# Nanobody design against a Fructobacillus DUF2969 protein

Target, a DUF2969 domain-containing protein from Fructobacillus: MSKKNQSFAVSLKKEGDLVKVFVDEREIGQIEENQGTFAGTLGKQVVIASAQSEDEALQAMLASYNLYY

Starting nanobody, numbered sequentially rather than by an antibody scheme: QVQLVESGGGSVQAGGSLRLSCAASGTTSSIYMVGWFRQAPGKEREGVAALNVDSGIAYYADSVKGRFTVSLDNAKNTVYLQMNSLKPEDTALYYCAARVSSGGPSIFGDDYDYWGQGTQVTVSA

All structures and binding effects described here were predicted by computer, not measured.

## CDR3 near target E33 and E54

The first design carried S106R in CDR3, where the serine only grazed target E54. With S106R in place, predicted binding rose. The arginine formed a salt bridge with target E33 and lay against E54, while binder I107 traded its contact with target L12 for one with E54. A long, positive side chain probably suited this acidic patch better than a short serine. S106R entered the baseline, the best design so far, on which each new design was built and against which it was judged.

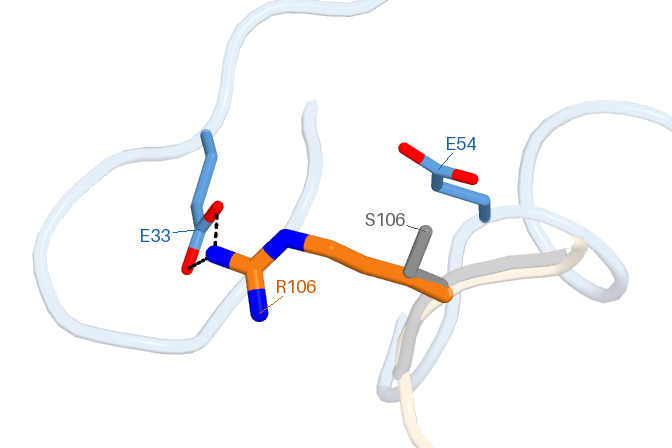
S106R beside target E33 and E54, with the old side chain in gray, the new one in orange and target residues in blue. Dashes in these pictures mark polar contacts in a single prediction; the description keeps to bonds found in a majority of the models.

## CDR1, CDR2 and CDR3 around the target helix

N52R replaced a CDR2 asparagine that hydrogen-bonded to D55 on the target helix. Once it was made, the binder was predicted to grip about as tightly as the baseline. The arginine made a salt bridge with D55 and a hydrogen bond to target Q59. Binder I107 shifted from target E54 to L12 and L58, and binder M33 lost touch with D55. Gains and losses may have cancelled, and the mutation was not kept.

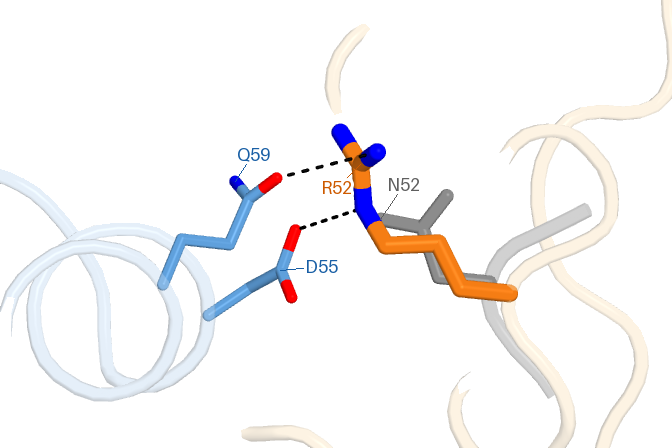
N52R with target D55 and Q59.

M33F changed the CDR1 methionine that rested against target D55. The computed verdict was neutral for binding. Phenylalanine made the same contact, and neither nonpolar side chain could pair with the aspartate's charge. The methionine stayed.

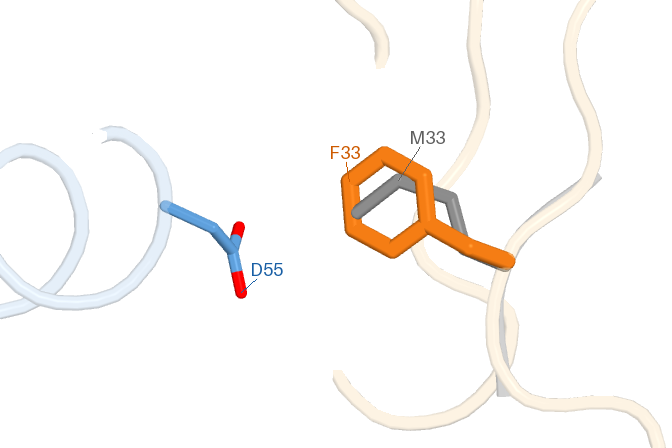
M33F with target D55.

The next design combined N52R/G56H in CDR2. The asparagine hydrogen-bonded to target D55, and the glycine's backbone to target S7. Predicted binding stayed put. R52 again engaged D55 and Q59, with the same shifts at binder M33 and I107, while H56 lost the backbone bond and only brushed target S7 and F8. Histidine seemed to add nothing to the arginine, and the pair was dropped.

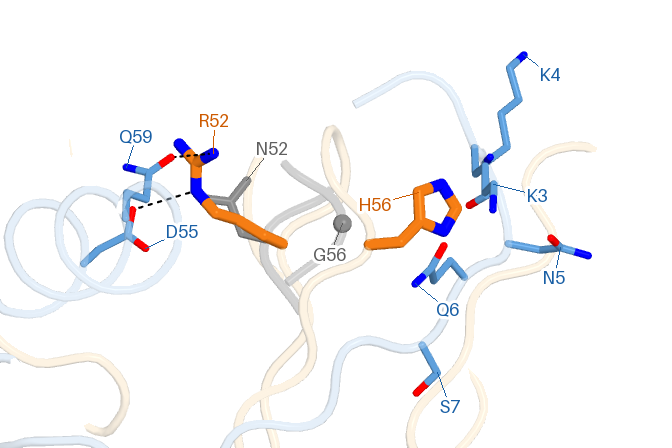
N52R/G56H with target K3 to S7, D55 and Q59.

G56H was also tested alone, at the glycine bonded to target S7. With it in place, modelled binding stayed level. This time the backbone bond survived, and binder I57 picked up a contact with target F8. A backbone bond needs no particular side chain, which may explain the indifference. The baseline was unchanged.

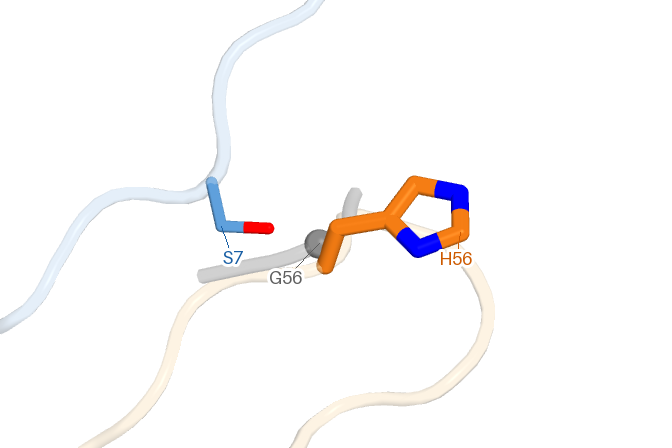
G56H with target S7.

G56H/G104Y changed that same glycine and one in CDR3 that skimmed target S53. The resulting binder was expected to hold on about as firmly as the baseline. H56 lay at the fringe of target S7 and F8, Y104 hardly reached S53, and binder Y32 gained a hydrogen bond to target D55. Neither new ring appeared to find a surface to settle on, so neither was kept.

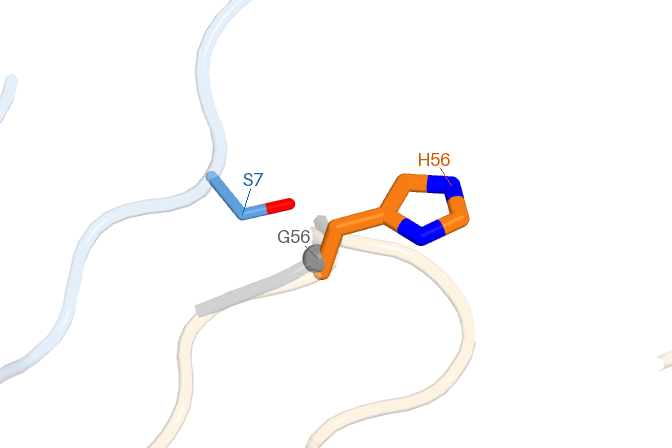
The G56H mutation of this pair, with target S7.

G104Y alone replaced the glycine near target S53. The prediction classed it as neutral for binding. Binder Y32 again bonded to target D55, but the new tyrosine remained almost out of contact, probably leaving its large surface unused. The baseline stood.

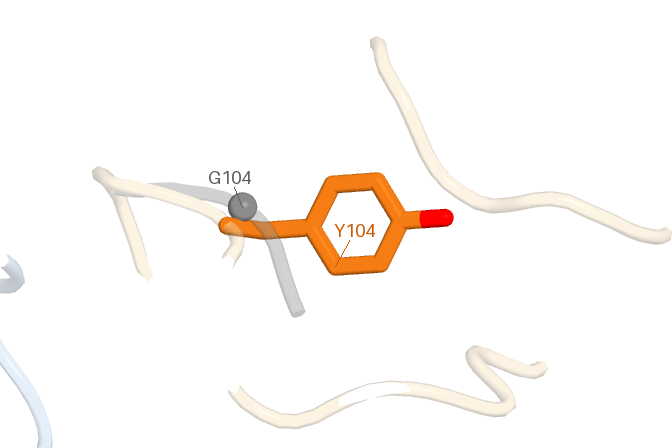
G104Y, with no target residue close enough to be drawn.

S55M lengthened a CDR2 serine that lightly touched target S7 and Q59. Computed binding held steady. The methionine leaned on Q59, and binder G56 gained a backbone hydrogen bond with target F8. Nonpolar contact with a polar glutamine may have been worth little, and the serine was retained.

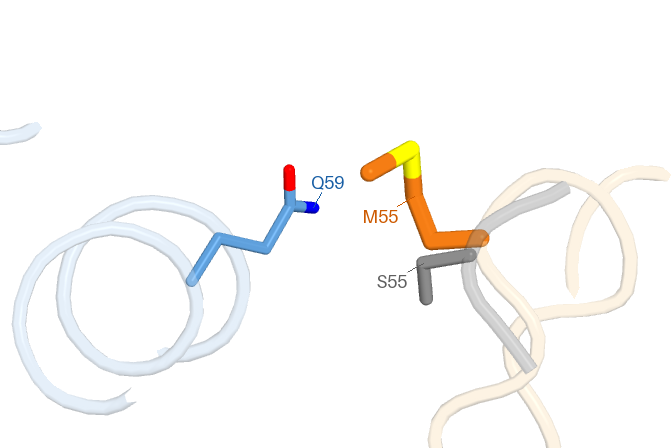
S55M with target Q59.

## The CDR3 loop and target F38

G104Y/P105F altered adjacent CDR3 residues. The glycine skimmed target S53, while the proline sat against target F38 and shared a backbone hydrogen bond with E54. With both mutations in place, predicted binding rose. Y104 now hydrogen-bonded to target E33 and nestled against E33, G36 and F38. F105 kept the backbone bond and contacted target D55. Binder R106 gave up its salt bridge with E33 and lay against F38, and binder F108 reached target L12.

Since G104Y alone had been neutral, replacing the rigid proline may have let the loop seat the tyrosine. P105F was never tested alone, however, so the gain could be credited only to the pair. Both joined S106R in the baseline.

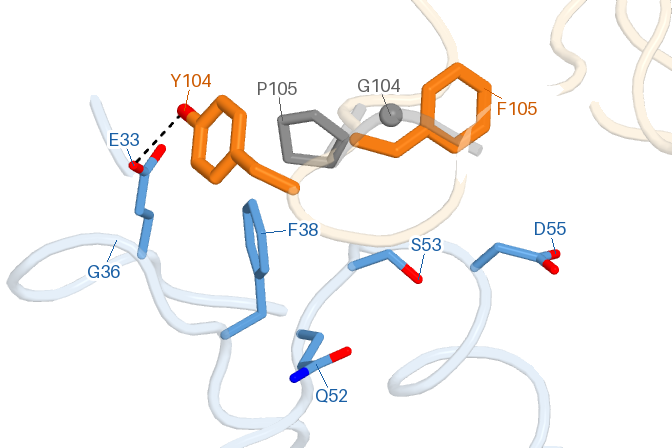
G104Y/P105F with target E33, G36, F38, Q52, S53 and D55.

G103S added a small side chain to a CDR3 glycine at the edge of target Q52 and S53. Once it was made, the binder was predicted to grip far more loosely than the baseline. The serine scarcely touched Q52, yet binder Y32 gained a hydrogen bond to target D55 and binder Y104 a backbone bond with Q52. These contacts did not explain the drop. The loop may have needed a backbone shape that glycine adopts most easily, and the glycine stayed.

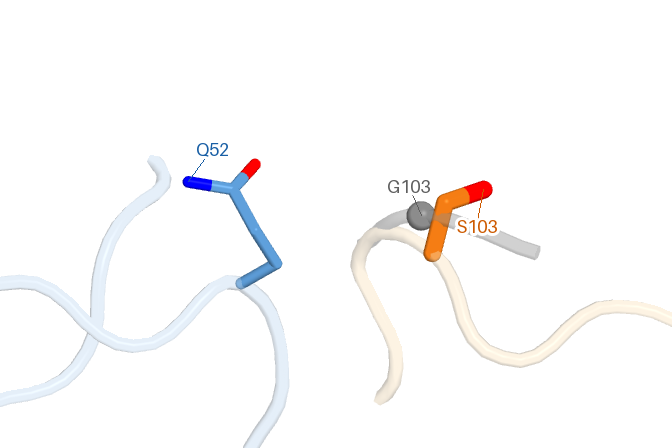
G103S with target Q52.

Y104Q replaced the binder tyrosine that bonded to target E33 and lay against G36 and F38. The computed verdict was strongly destabilizing for binding. Glutamine kept only the G36 contact, and the return of the salt bridge between binder R106 and E33 did not compensate. In this version of the loop, the ring and its hydroxyl apparently both had partners that glutamine failed to engage. Y104 was retained.

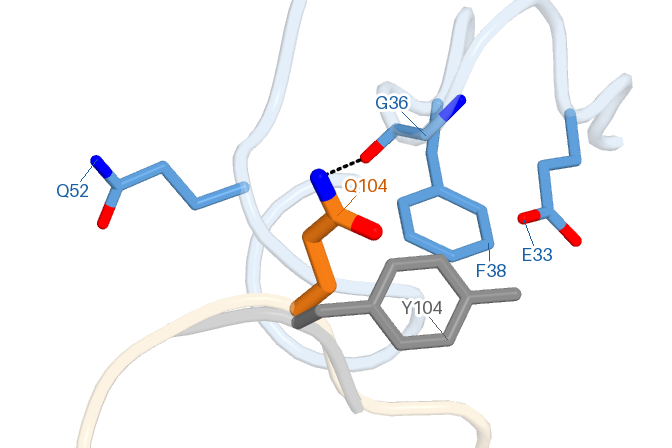
Y104Q with target E33, G36, F38 and Q52.

## Contacts with target L12 and the helix

I107K put a charge in place of the CDR3 isoleucine that touched target L12, E54 and D55 and made a backbone hydrogen bond to E54. Predicted binding went down sharply. The variant could not be placed reliably on the target, so its contacts were unknown. Despite the nearby acids, the site probably needed a nonpolar side chain against L12, and the mutation was rejected.

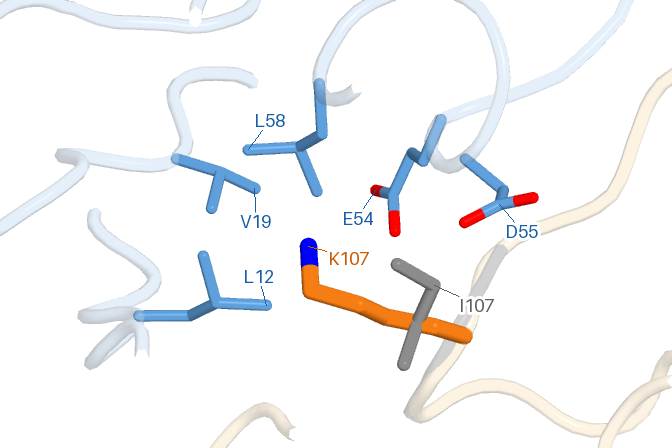
I107K laid onto the earlier design's pose, with target L12, V19, E54, D55 and L58.

N52R was tried again, now on the baseline with the altered CDR3, where the asparagine still hydrogen-bonded to target D55. With the arginine in place, modelled binding rose. It formed a salt bridge with D55 and lay along D55 and Q59. Binder Y59 moved its hydrogen bond from target D55 to Q59, and binder I107 exchanged packing against target E54 and D55 for L58.

The same salt bridge had brought no gain earlier, so its value seemed to depend on the surroundings. This time binder M33 kept its contact with D55, which may have helped. N52R joined the baseline.

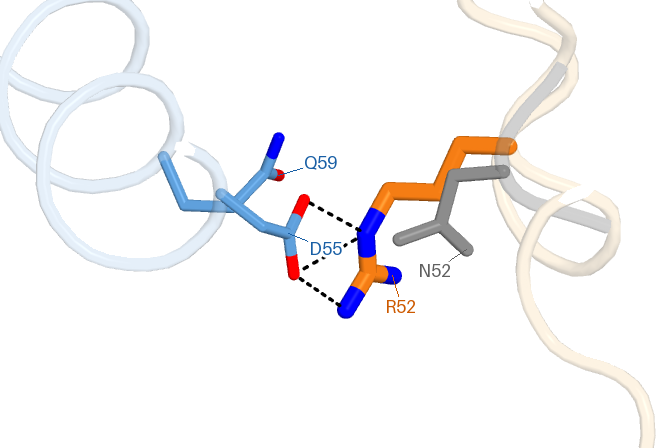
N52R on the later baseline, with target D55 and Q59.

R52Y exchanged that binder arginine, paired with target D55 and touching Q59, for an uncharged ring. This binder was expected to hold the target more loosely than the baseline. The tyrosine hydrogen-bonded to Q59 but left D55. Binder I107 regained contact with D55, while binder R106 lost target E54. Losing the charge pair was the likely cost, and R52 stayed.

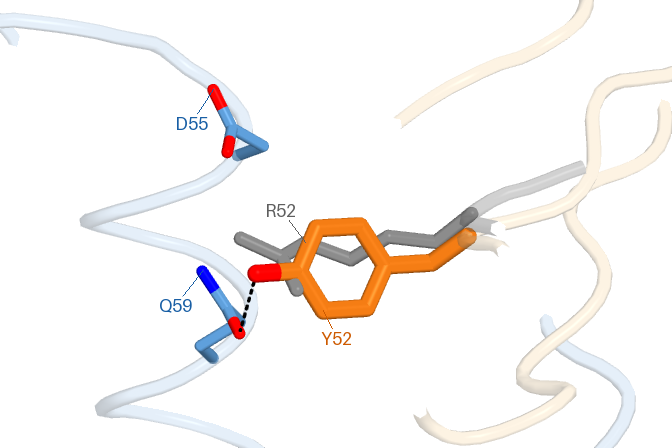
R52Y with target D55 and Q59.

Y32F/F108Y removed a hydroxyl from a CDR1 tyrosine that grazed target D55 and added one to the CDR3 phenylalanine resting on target L12. The prediction rated the pair as strongly destabilizing for binding, and gave no dependable arrangement of the complex. A hydroxyl may have fitted poorly beside the leucine, but neither mutation was tested alone, so either or both could have been responsible. Both were discarded.

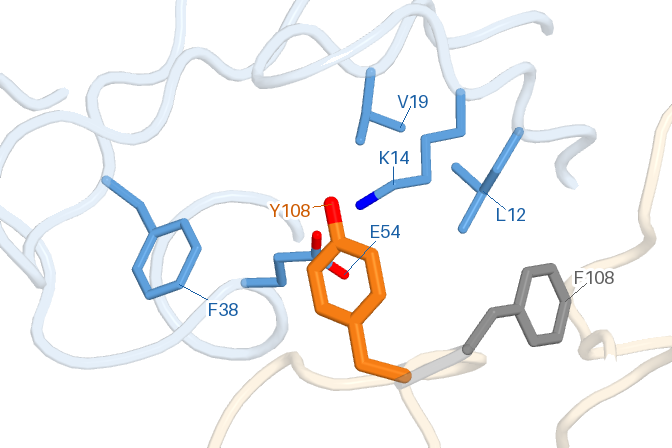
The F108Y mutation of this pair, laid onto the earlier design's pose, with target L12, K14, V19, F38 and E54.

I107R replaced the binder isoleucine, which by then lay against target L12 and L58 and still made its backbone bond to E54. Predicted binding fell steeply, and the binder's position on the target was again uncertain. As with lysine, a long, charged side chain probably suited the leucine surface poorly. The isoleucine was kept.

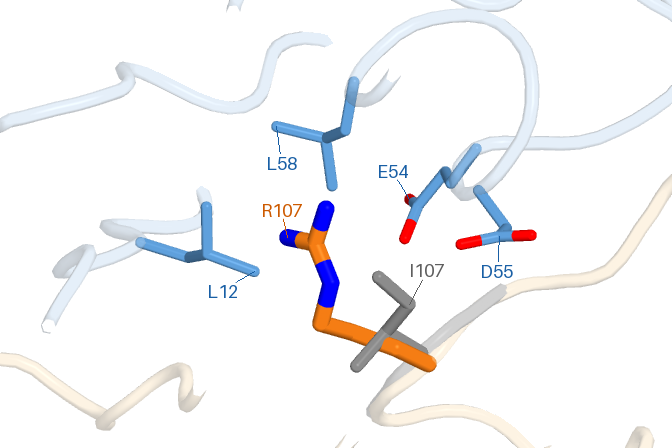
I107R laid onto the earlier design's pose, with target L12, E54, D55 and L58.

## What the target wants from a binder

The best design carried N52R/G104Y/P105F/S106R. It was predicted to bind far better than the starting nanobody, with a confidently modelled interface.

Its sequence: QVQLVESGGGSVQAGGSLRLSCAASGTTSSIYMVGWFRQAPGKEREGVAALRVDSGIAYYADSVKGRFTVSLDNAKNTVYLQMNSLKPEDTALYYCAARVSSGYFRIFGDDYDYWGQGTQVTVSA

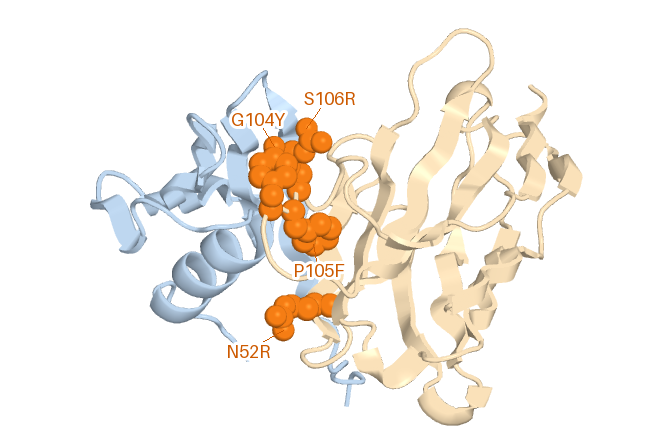
The final complex, with the target in pale blue, the binder in pale orange and side chains that differ from the start as orange spheres.

The predicted interface rested on backbone pairing of binder A58, Y60 and D62 with the target strand from F8 to L12. Alongside it, binder I57 and Y59 covered nonpolar target residues, including V10, L58 and L62. None of these positions was mutated, so their side-chain preferences remained untested.

In CDR3, the predictions favored glycine at 103, tyrosine at 104 together with phenylalanine at 105, and arginine at 106, facing the region around target E33, F38 and E54. They favored nonpolar isoleucine at binder 107 against target L12 and L58, with F108 beside it. With that loop in place, they also favored arginine at binder 52 to pair with target D55.

The larger side chains tried at binder 33, 55 and 56 brought no predicted gain. The changes to avoid were serine at 103, glutamine at 104, tyrosine in place of R52, the Y32F/F108Y pair and a positive charge at 107. Although this face of the target was acidic, the predictions favored added positive charge only at positions where it did not replace a nonpolar contact.